# Design review: a nanobody against a SnoaL-like protein

## The starting design and how it sits

The starting design is a 120-residue nanobody (VHH) that uses CDR1 and CDR3 to engage a SnoaL-like domain-containing protein from Actinomycetes. All structures and binding effects here are computed, and none has been measured.

Target sequence: MTSTTTVIDRLVEAINAHDLDAIETCFAPGYSVTTPAHPARSFTGRENVRRNWEGILAAHPTVYARAESRVHSGDEIWAEWEYTSDVGEHGQFWFRGVAITVISQGVIESARFYVEPVDTEGSPVRW

Starting nanobody: EVQLVESGGGLVQAGGSLRLSCAASGFTSSFYETYWYRQAPGKEREWVAAITSGGSTEYADSVKGRFTISRDNSKNTVYLQMNSLKPEDTAVYYCNVKLLFAGVAYGGYWGQGTQVTVSS

The two are predicted to dock like this:
């Protein structure tokens, strides 16, 4: 039995092991990310990925991630992600959406994120 | 627990200056955005200024050129330098921190506010 391991698989494993060093090494040093629905919150540098996850893991020690329904398109991997935790001292970390990653030389060079907090209450939408 | 404490408010004459501080504690990581808001009596709370973790700044049109937001990461403190103050700047000033993931807030915290009064 043979499976293909991608950097996405390594990232999922690193997040779920709560391993900040492993998370950071999944990314190129010059990594950039855009959040097209929130463009002012885009950033660069893999060290900021580490800083972000450091805060998340500290606040939500039960957090885990999964990446499903993956599609390969050229250098891109499109995946449905879920990030979730137990309800704890700081509430629940719970997000779903699509991340589109550009892979080069076995690391993530850049990404586009379309991720939303999960809303089980059905809150009214305001236009 | 996360705590935000504003300080530096007070009474000042028009044309004067004040520097507000927002000291944050209880953060285990510093990947967040900090906002200043203000609320005058009988009015809705309005945004004043913002600074990202990377140091990018934005300002409301009403304060551009007069107010400057800055961050000292070593002290985990954000400042609002307010120059050329006008009576219209009279308000309670609040800091707000948003913790972000993938461009979306997953947590937010408010300070208690500090009163700024600008007399003519």
């Amino acid at each position: 039995m043979t499976s293909t391991t991608t950097v996405i698989d390594r990232l999922v494993e690193a997040i779920n092991a709560h391993d900040l060093d492993a998370i950071e090494t999944c990314f190129a040093p010059g990594y950039s990310v855009t959040t097209p629905a929130h463009p002012a919150r885009s950033f660069t540098g893999r060290e900021n990925v580490r800083r972000n996850w450091e805060g998340i893991l500290a606040a939500h020690p039960t957090v885990y991630a999964r990446a499903e329904s993956r599609v390969h398109s050229g250098d891109e991997i499109w995946a449905e992600w879920e990030y979730t935790s137990d309800v704890g001292e700081h509430g629940q970390f719970w997000f779903r959406g699509v991340a589109i990653t550009v892979i080069s030389q076995g690391v993530i060079e850049s990404a586009r994120f379309y991720v939303e907090p999960v809303d089980t209450e059905g809150s009214p939408v305001r236009w | 627990e996360v705590q935000l404490v504003e300080s530096g408010g007070g009474l000042v004459q028009a044309g004067g200056s004040l520097r507000l501080s927002c000291a944050a504690s209880g953060f285990t990581s510093s990947f967040y955005e900090t906002y200043w808001y203000r609320q005058a009596p009988g009015k809705e709370r309005e945004w004043v200024a913002a600074i990202t973790s990377g140091g990018s700044t934005e300002y409301a049109d009403s304060v551009k050129g007069r107010f400057t937001i800055s961050r000292d990461n070593s002290k985990n403190t954000v400042y609002l330098q307010m120059n050329s103050l006008k009576p219209e700047d009279t308000a309670v000033y609040y800091c707000n921190v948003k913790l972000l993931f993938a461009g979306v807030a997953y947590g937010g915290y408010w300070g208690q506010g500090t009163q700024v009064t600008v007399s003519s």

Numbering runs sequentially along each chain and follows no antibody scheme.

CDR3 supplies most of the interface. Its F101 rests among the target's W53, I56, Y83, F93 and F95, a largely aromatic pocket. Further along the loop, A102 meets target F113 and V115, V104 lies against target F95 and P117, and Y106 covers target I56, H60, F93 and F95.

The target's R41 forms a salt bridge with binder E33, leans on binder L100 and hydrogen-bonds to the backbone of binder G103. In CDR1, F31 sits against target F43, N48 and N52.

## CDR1 and the target arginines R51 and R41

The first candidate, S30->G, has higher predicted affinity and becomes the baseline, the design on which later swaps are made. Serine and glycine both only graze target R51. Binder T28, however, now rests against that arginine, while binder Y106 leaves target I56. Glycine's flexibility may let CDR1 settle closer to the target helix.

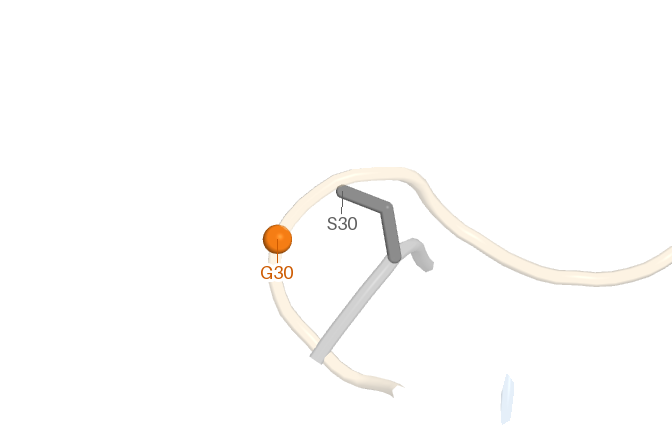
S30->G, with the old binder laid onto the new pose, the old side chain in gray and the new in orange; target residues, blue in close-ups, are too distant to appear here. In every panel, a dashed line is a polar contact in that particular model; the text counts only contacts that most of the models share.

With T28->S/S29->R/G103->P, predicted binding is far weaker, and the baseline stays. The nanobody cannot be placed with confidence. In the baseline, binder T28 and S29 engage target R51, and G103 bonds through its backbone to target R41. Proline lacks an amide hydrogen and restricts the backbone, which could disrupt that bond, but the CDR1 swaps may also contribute.

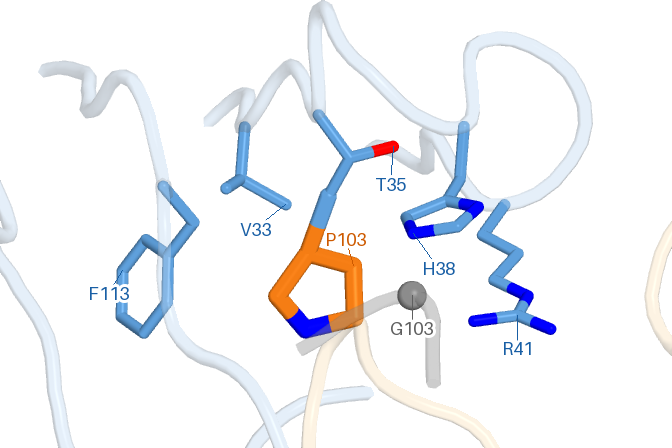
G103->P, with target V33, T35, H38, R41 and F113.

A105->Y lowers predicted affinity. Tyrosine lies against target R41, which alanine hardly reaches, and new contacts form elsewhere with target E54, R51 and H38. But binder E33 loses its salt bridge to R41, and binder T28 comes off R51. These losses appear to outweigh the added contacts.

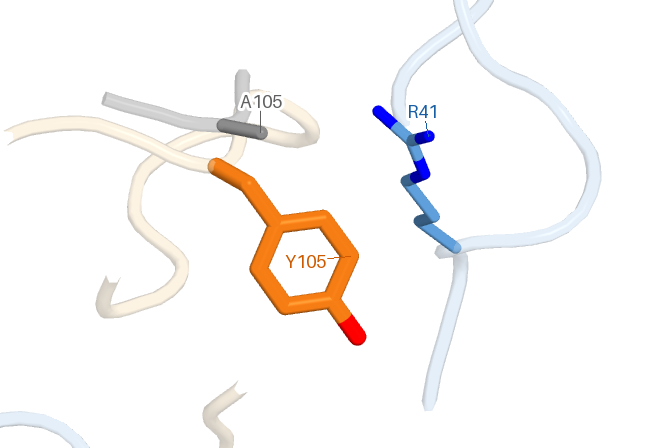
A105->Y beside target R41.

## The CDR3 tip and the surface around F95 and P117

The candidate S29->K/V104->T/A105->V is expected to be a weaker binder. Position 29 loses its backbone hydrogen bond to target R51. Threonine at 104 touches target H38 in place of F95 and P117, plausibly because a hydroxyl suits that nonpolar patch poorly, and valine at 105 adds only glancing contact. The backbone bond from binder L100 to target N52 also goes. No single swap can be blamed.

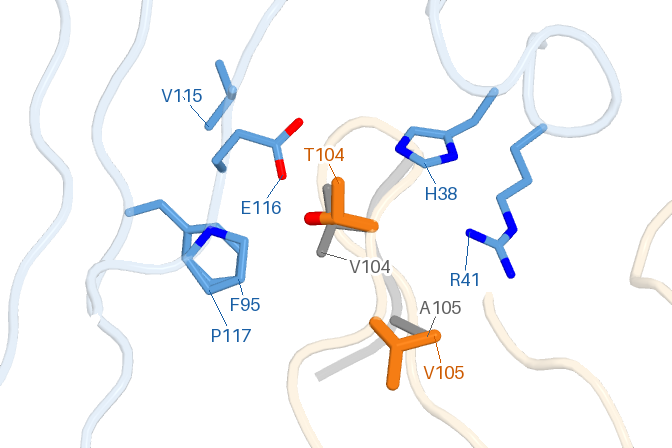
V104->T/A105->V, with target H38, R41, F95 and P117 among the residues shown.

Predicted binding is also weaker for S29->A/F31->W/G103->N. Alanine at 29 gives up the bond to target R51, and tryptophan at 31 hydrogen-bonds to target N48 but leaves F43 and R51. Asparagine at 103 keeps the bond to target R41, reaches T35, F113 and Y114, and bonds to the V115 backbone. The pose shifts, however, separating binder L100, Y106 and Y109 from target N52, H60 and H90, respectively.

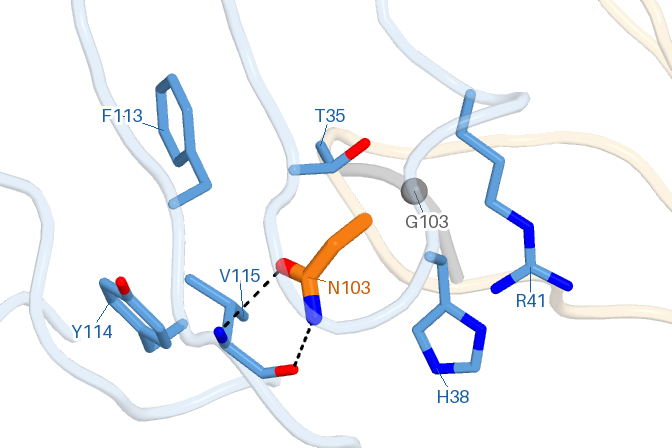
G103->N among target T35, H38, R41, F113, Y114 and V115.

L100->T/V104->I/Y106->W raises predicted affinity, and all three swaps join S30->G in the baseline. Threonine preserves leucine's contact with target R41 and its backbone bond to N52. Isoleucine keeps target F95 and P117 and adds H38. Tryptophan retains target H60, F93 and F95 while extending to Q92 and P117.

In the framework, binder V2 gains target H90, although binder E1 comes near the like-charged target E89. Fuller coverage of the nonpolar surface is a reasonable explanation for the gain, but the three contributions cannot be separated.

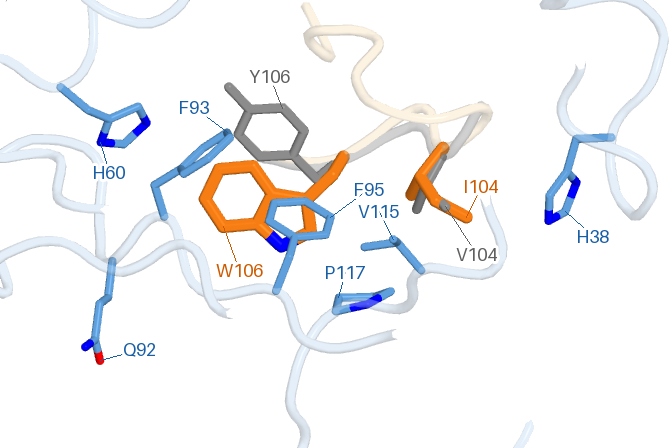
Y106->W/V104->I, with target H38, H60, Q92, F93, F95, V115 and P117.

## The aromatic pocket and its flanks

For T28->E/F101->W/A102->D, predicted affinity is far lower. No reliable pose emerges, so only the old contacts offer clues. Tryptophan may overfill the pocket that holds binder F101, and aspartate would put a charge against the nonpolar target F113 and V115. The candidate also replaces T28, which in this baseline hydrogen-bonds to the backbone of target R51.

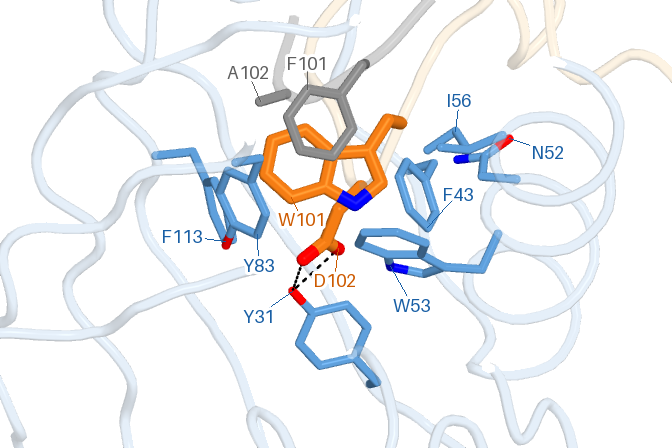
F101->W/A102->D, with target residues including W53, I56, Y83 and F113.

E33->D/T100->Y/F101->V is expected to be a much weaker binder, and its placement is likewise uncertain. The shorter aspartate may fall short of target R41, tyrosine may crowd that arginine, and valine would fill less of the aromatic pocket than phenylalanine does.

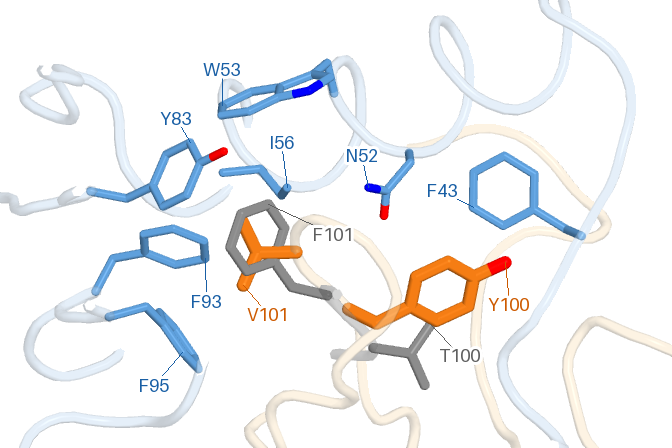
F101->V/T100->Y, with target F43, N52, W53, I56, Y83, F93 and F95.

Predicted binding is far weaker with F31->W/G103->A/Y109->M, which yields no dependable complex. In the baseline, binder F31 spans target F43, N48, R51 and N52, while binder Y109 rests on target A59 and H90 and hydrogen-bonds to H60. Methionine has no hydroxyl for such a bond, and extra bulk at 31 and 103 could compound the loss.

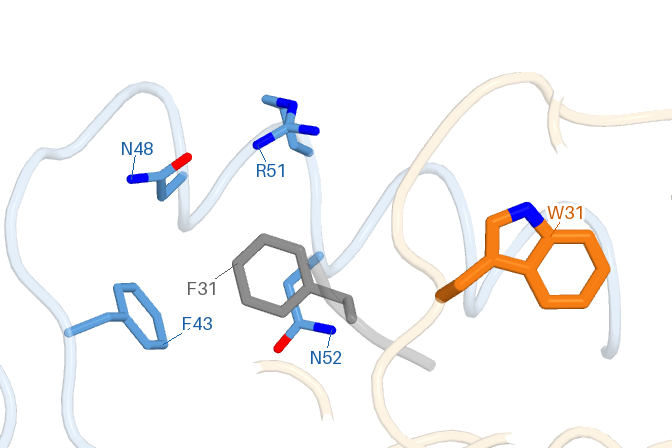
F31->W, laid onto the earlier design's pose, with target F43, N48, R51 and N52.

S29->Q/G103->D/Y109->T also has much lower predicted affinity, with no trustworthy pose. The replaced residues hydrogen-bond to target R51, R41 and H60, respectively, so the swaps may disturb several separate anchors at once.

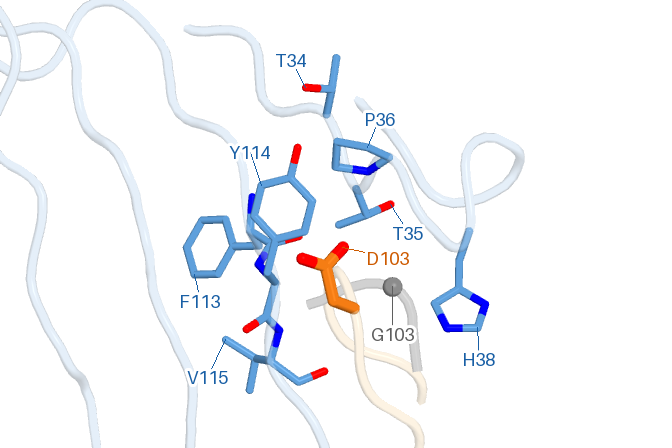
G103->D, laid onto the earlier design's pose, with target residues including T35, H38, F113 and V115.

With L99->Q/A102->F/I104->W, predicted affinity falls steeply. Locally, contacts grow: phenylalanine adds target Y83, and tryptophan adds target E116 and a bond to the V115 backbone. Glutamine only skims target G55. Farther away, binder V2 leaves target A59 and H90, and binder S29 loses its bond to target R51. A bulkier CDR3 tip may keep the rest of the nanobody from seating.

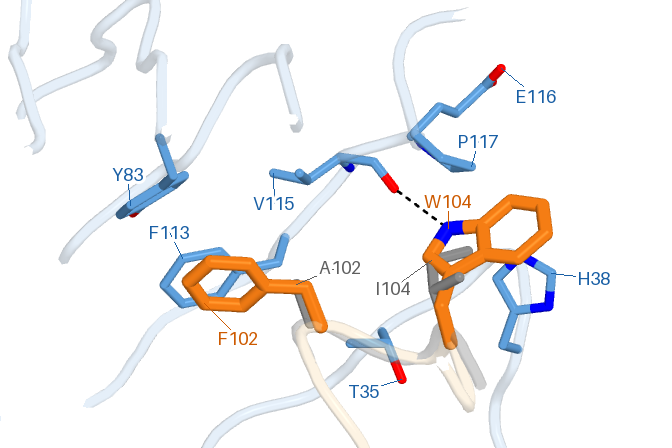
I104->W/A102->F, with target residues including H38, Y83, F113, V115 and P117.

## Along the target helix from N48 to A59

T28->N alone weakens predicted binding. Asparagine finds a hydrogen bond to target E54 but gives up threonine's packing on target R51 and its bond to that residue's backbone. Neighboring binder S29 loses its R51 bond too. The link to E54 seems a poor substitute for this hold on R51.

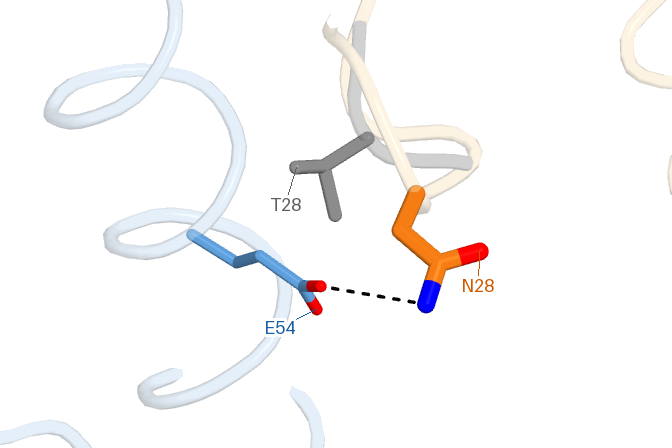
T28->N and target E54, with the old binder laid onto the new pose.

The candidate T28->V/T100->S/I104->Y is expected to be a far weaker binder. Valine, shaped like threonine but lacking its hydroxyl, makes no lasting target contact. Serine keeps the backbone bond to target N52 but no longer leans on R41. Tyrosine retains isoleucine's contacts, reaches target E116 and hydrogen-bonds to H38. Binder L99 gains target G55 and I56, yet binder V2, S29 and A102 lose their links to target H90, the R51 hydrogen bond and F113, respectively.

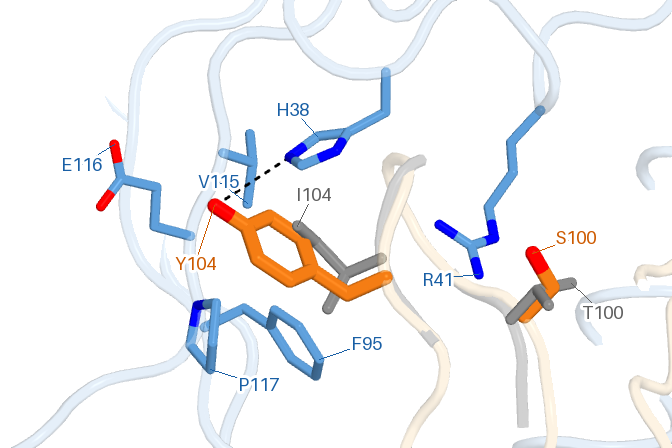
I104->Y/T100->S, with target H38, R41, F95, V115, E116 and P117.

On its own, L99->Q gives lower predicted affinity. Both side chains merely brush target G55, A59 and H60, so direct contacts do not explain the result. Elsewhere, binder T100 and Y109 lose their hydrogen bonds to target N52 and H60, and binder V2 leaves target A59. Leucine may help hold CDR3 in shape.

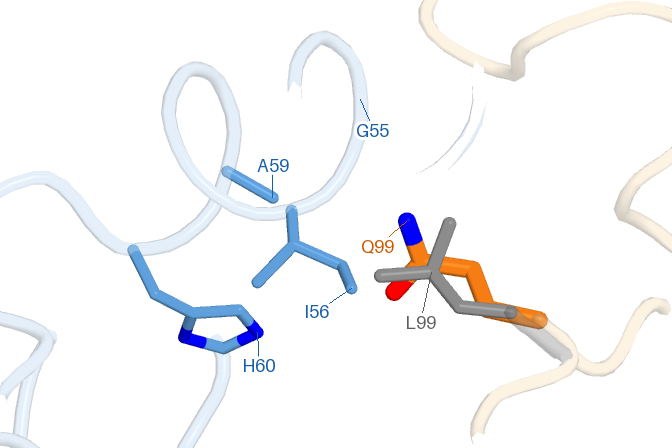
L99->Q near target G55, I56, A59 and H60.

G26->I/T28->N/F31->Y makes predicted binding much weaker. Isoleucine scarcely reaches target A58, and asparagine has no steady partner. Tyrosine hydrogen-bonds to target N48 but abandons F43, R51 and N52. Binder S29 also loses its backbone bond, so CDR1 appears to let go of target R51.

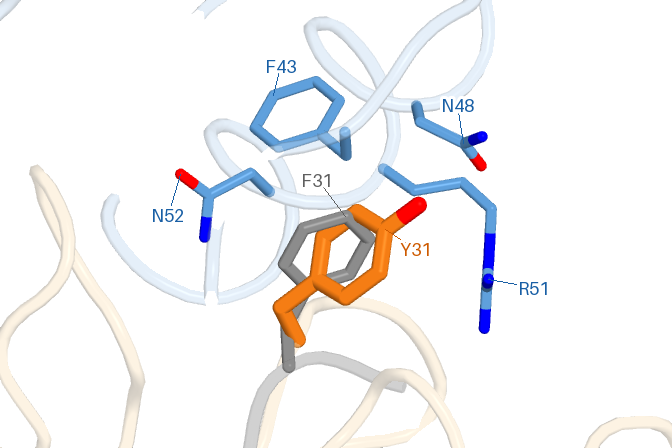
F31->Y, with target F43, N48, R51 and N52.

## The CDR3 turn beside T35, H38 and R41

Predicted affinity is far lower for T28->W/T100->Y/G103->L, and no credible pose is found. Each swap puts a much larger side chain where a small residue engages target R51 or R41. Crowding is a likely cause, though its location is unresolved.

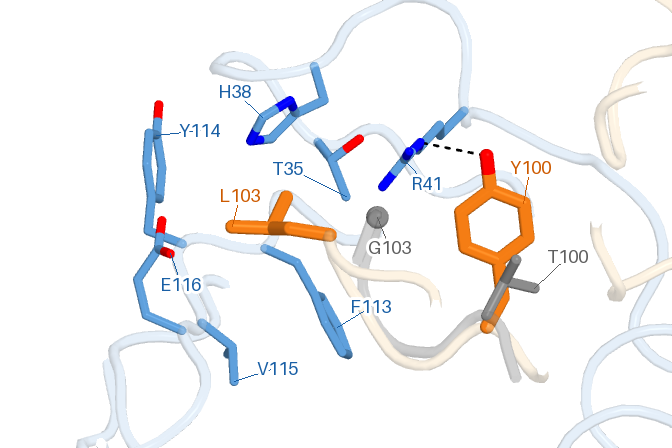
G103->L/T100->Y, with target residues including T35, H38, R41, F113 and V115.

The single swap G103->S gives far weaker predicted binding. Serine keeps the backbone bond to target R41 and adds contact with T35 and H38. Meanwhile binder V2 loses target A59 and H90, and binder W106 loses target Q92. Even a small side chain here may alter the turn or how the nanobody sits, an inference consistent with every other replacement of G103.

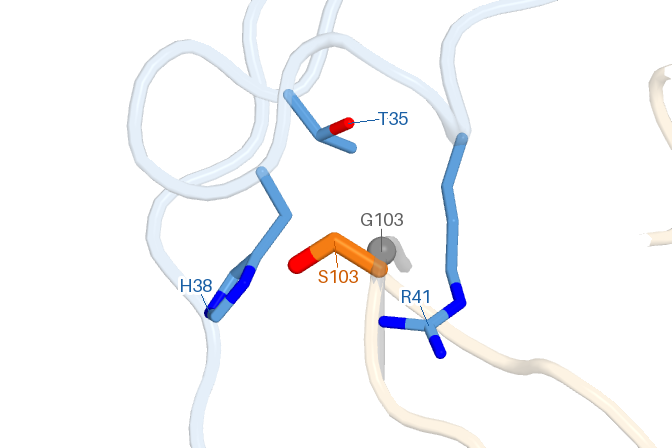
G103->S beside target T35, H38 and R41.

## The whole interface

The best design is S30->G/L100->T/V104->I/Y106->W. It is expected to be a far stronger binder than the starting design, and its interface is predicted with moderate confidence.

Final nanobody: EVQLVESGGGLVQAGGSLRLSCAASGFTSGFYETYWYRQAPGKEREWVAAITSGGSTEYADSVKGRFTISRDNSKNTVYLQMNSLKPEDTAVYYCNVKLTFAGIAWGGYWGQGTQVTVSS

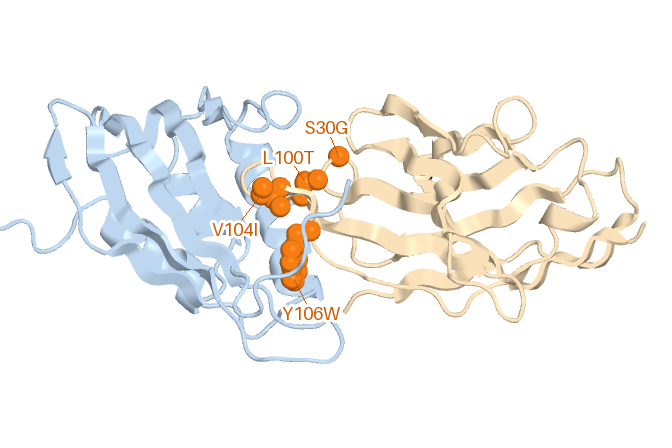
The final complex, with the target in pale blue, the binder in pale orange and the side chains that differ from the start as orange spheres.

## What this target wants

The predictions favor a hydrophobic CDR3 with carefully placed bulk: F101 in the aromatic pocket, a small A102 against target F113 and V115, and I104 and W106 across target F95 and P117. A compact T100 and an acidic E33 engage target R41, and Y109 bonds to target H60. These positions change only in combination, so their individual preferences remain tentative.

Single swaps give firmer support to glycine at binder positions 30 and 103, threonine at 28 and leucine at 99. In CDR1, the favored arrangement keeps T28, the S29 backbone and F31 on target R51.

The predictions argue against any of the tested side chains at 103, and against tyrosine at 105. Candidates that enlarge 31, resize 101, put charge or bulk at 102, or place an aromatic ring at 100 or 104 also fare poorly. Above all, they disfavor gaining local contacts at the cost of the existing hold on target R41, R51, N52 and the edge formed by A59, H60 and H90.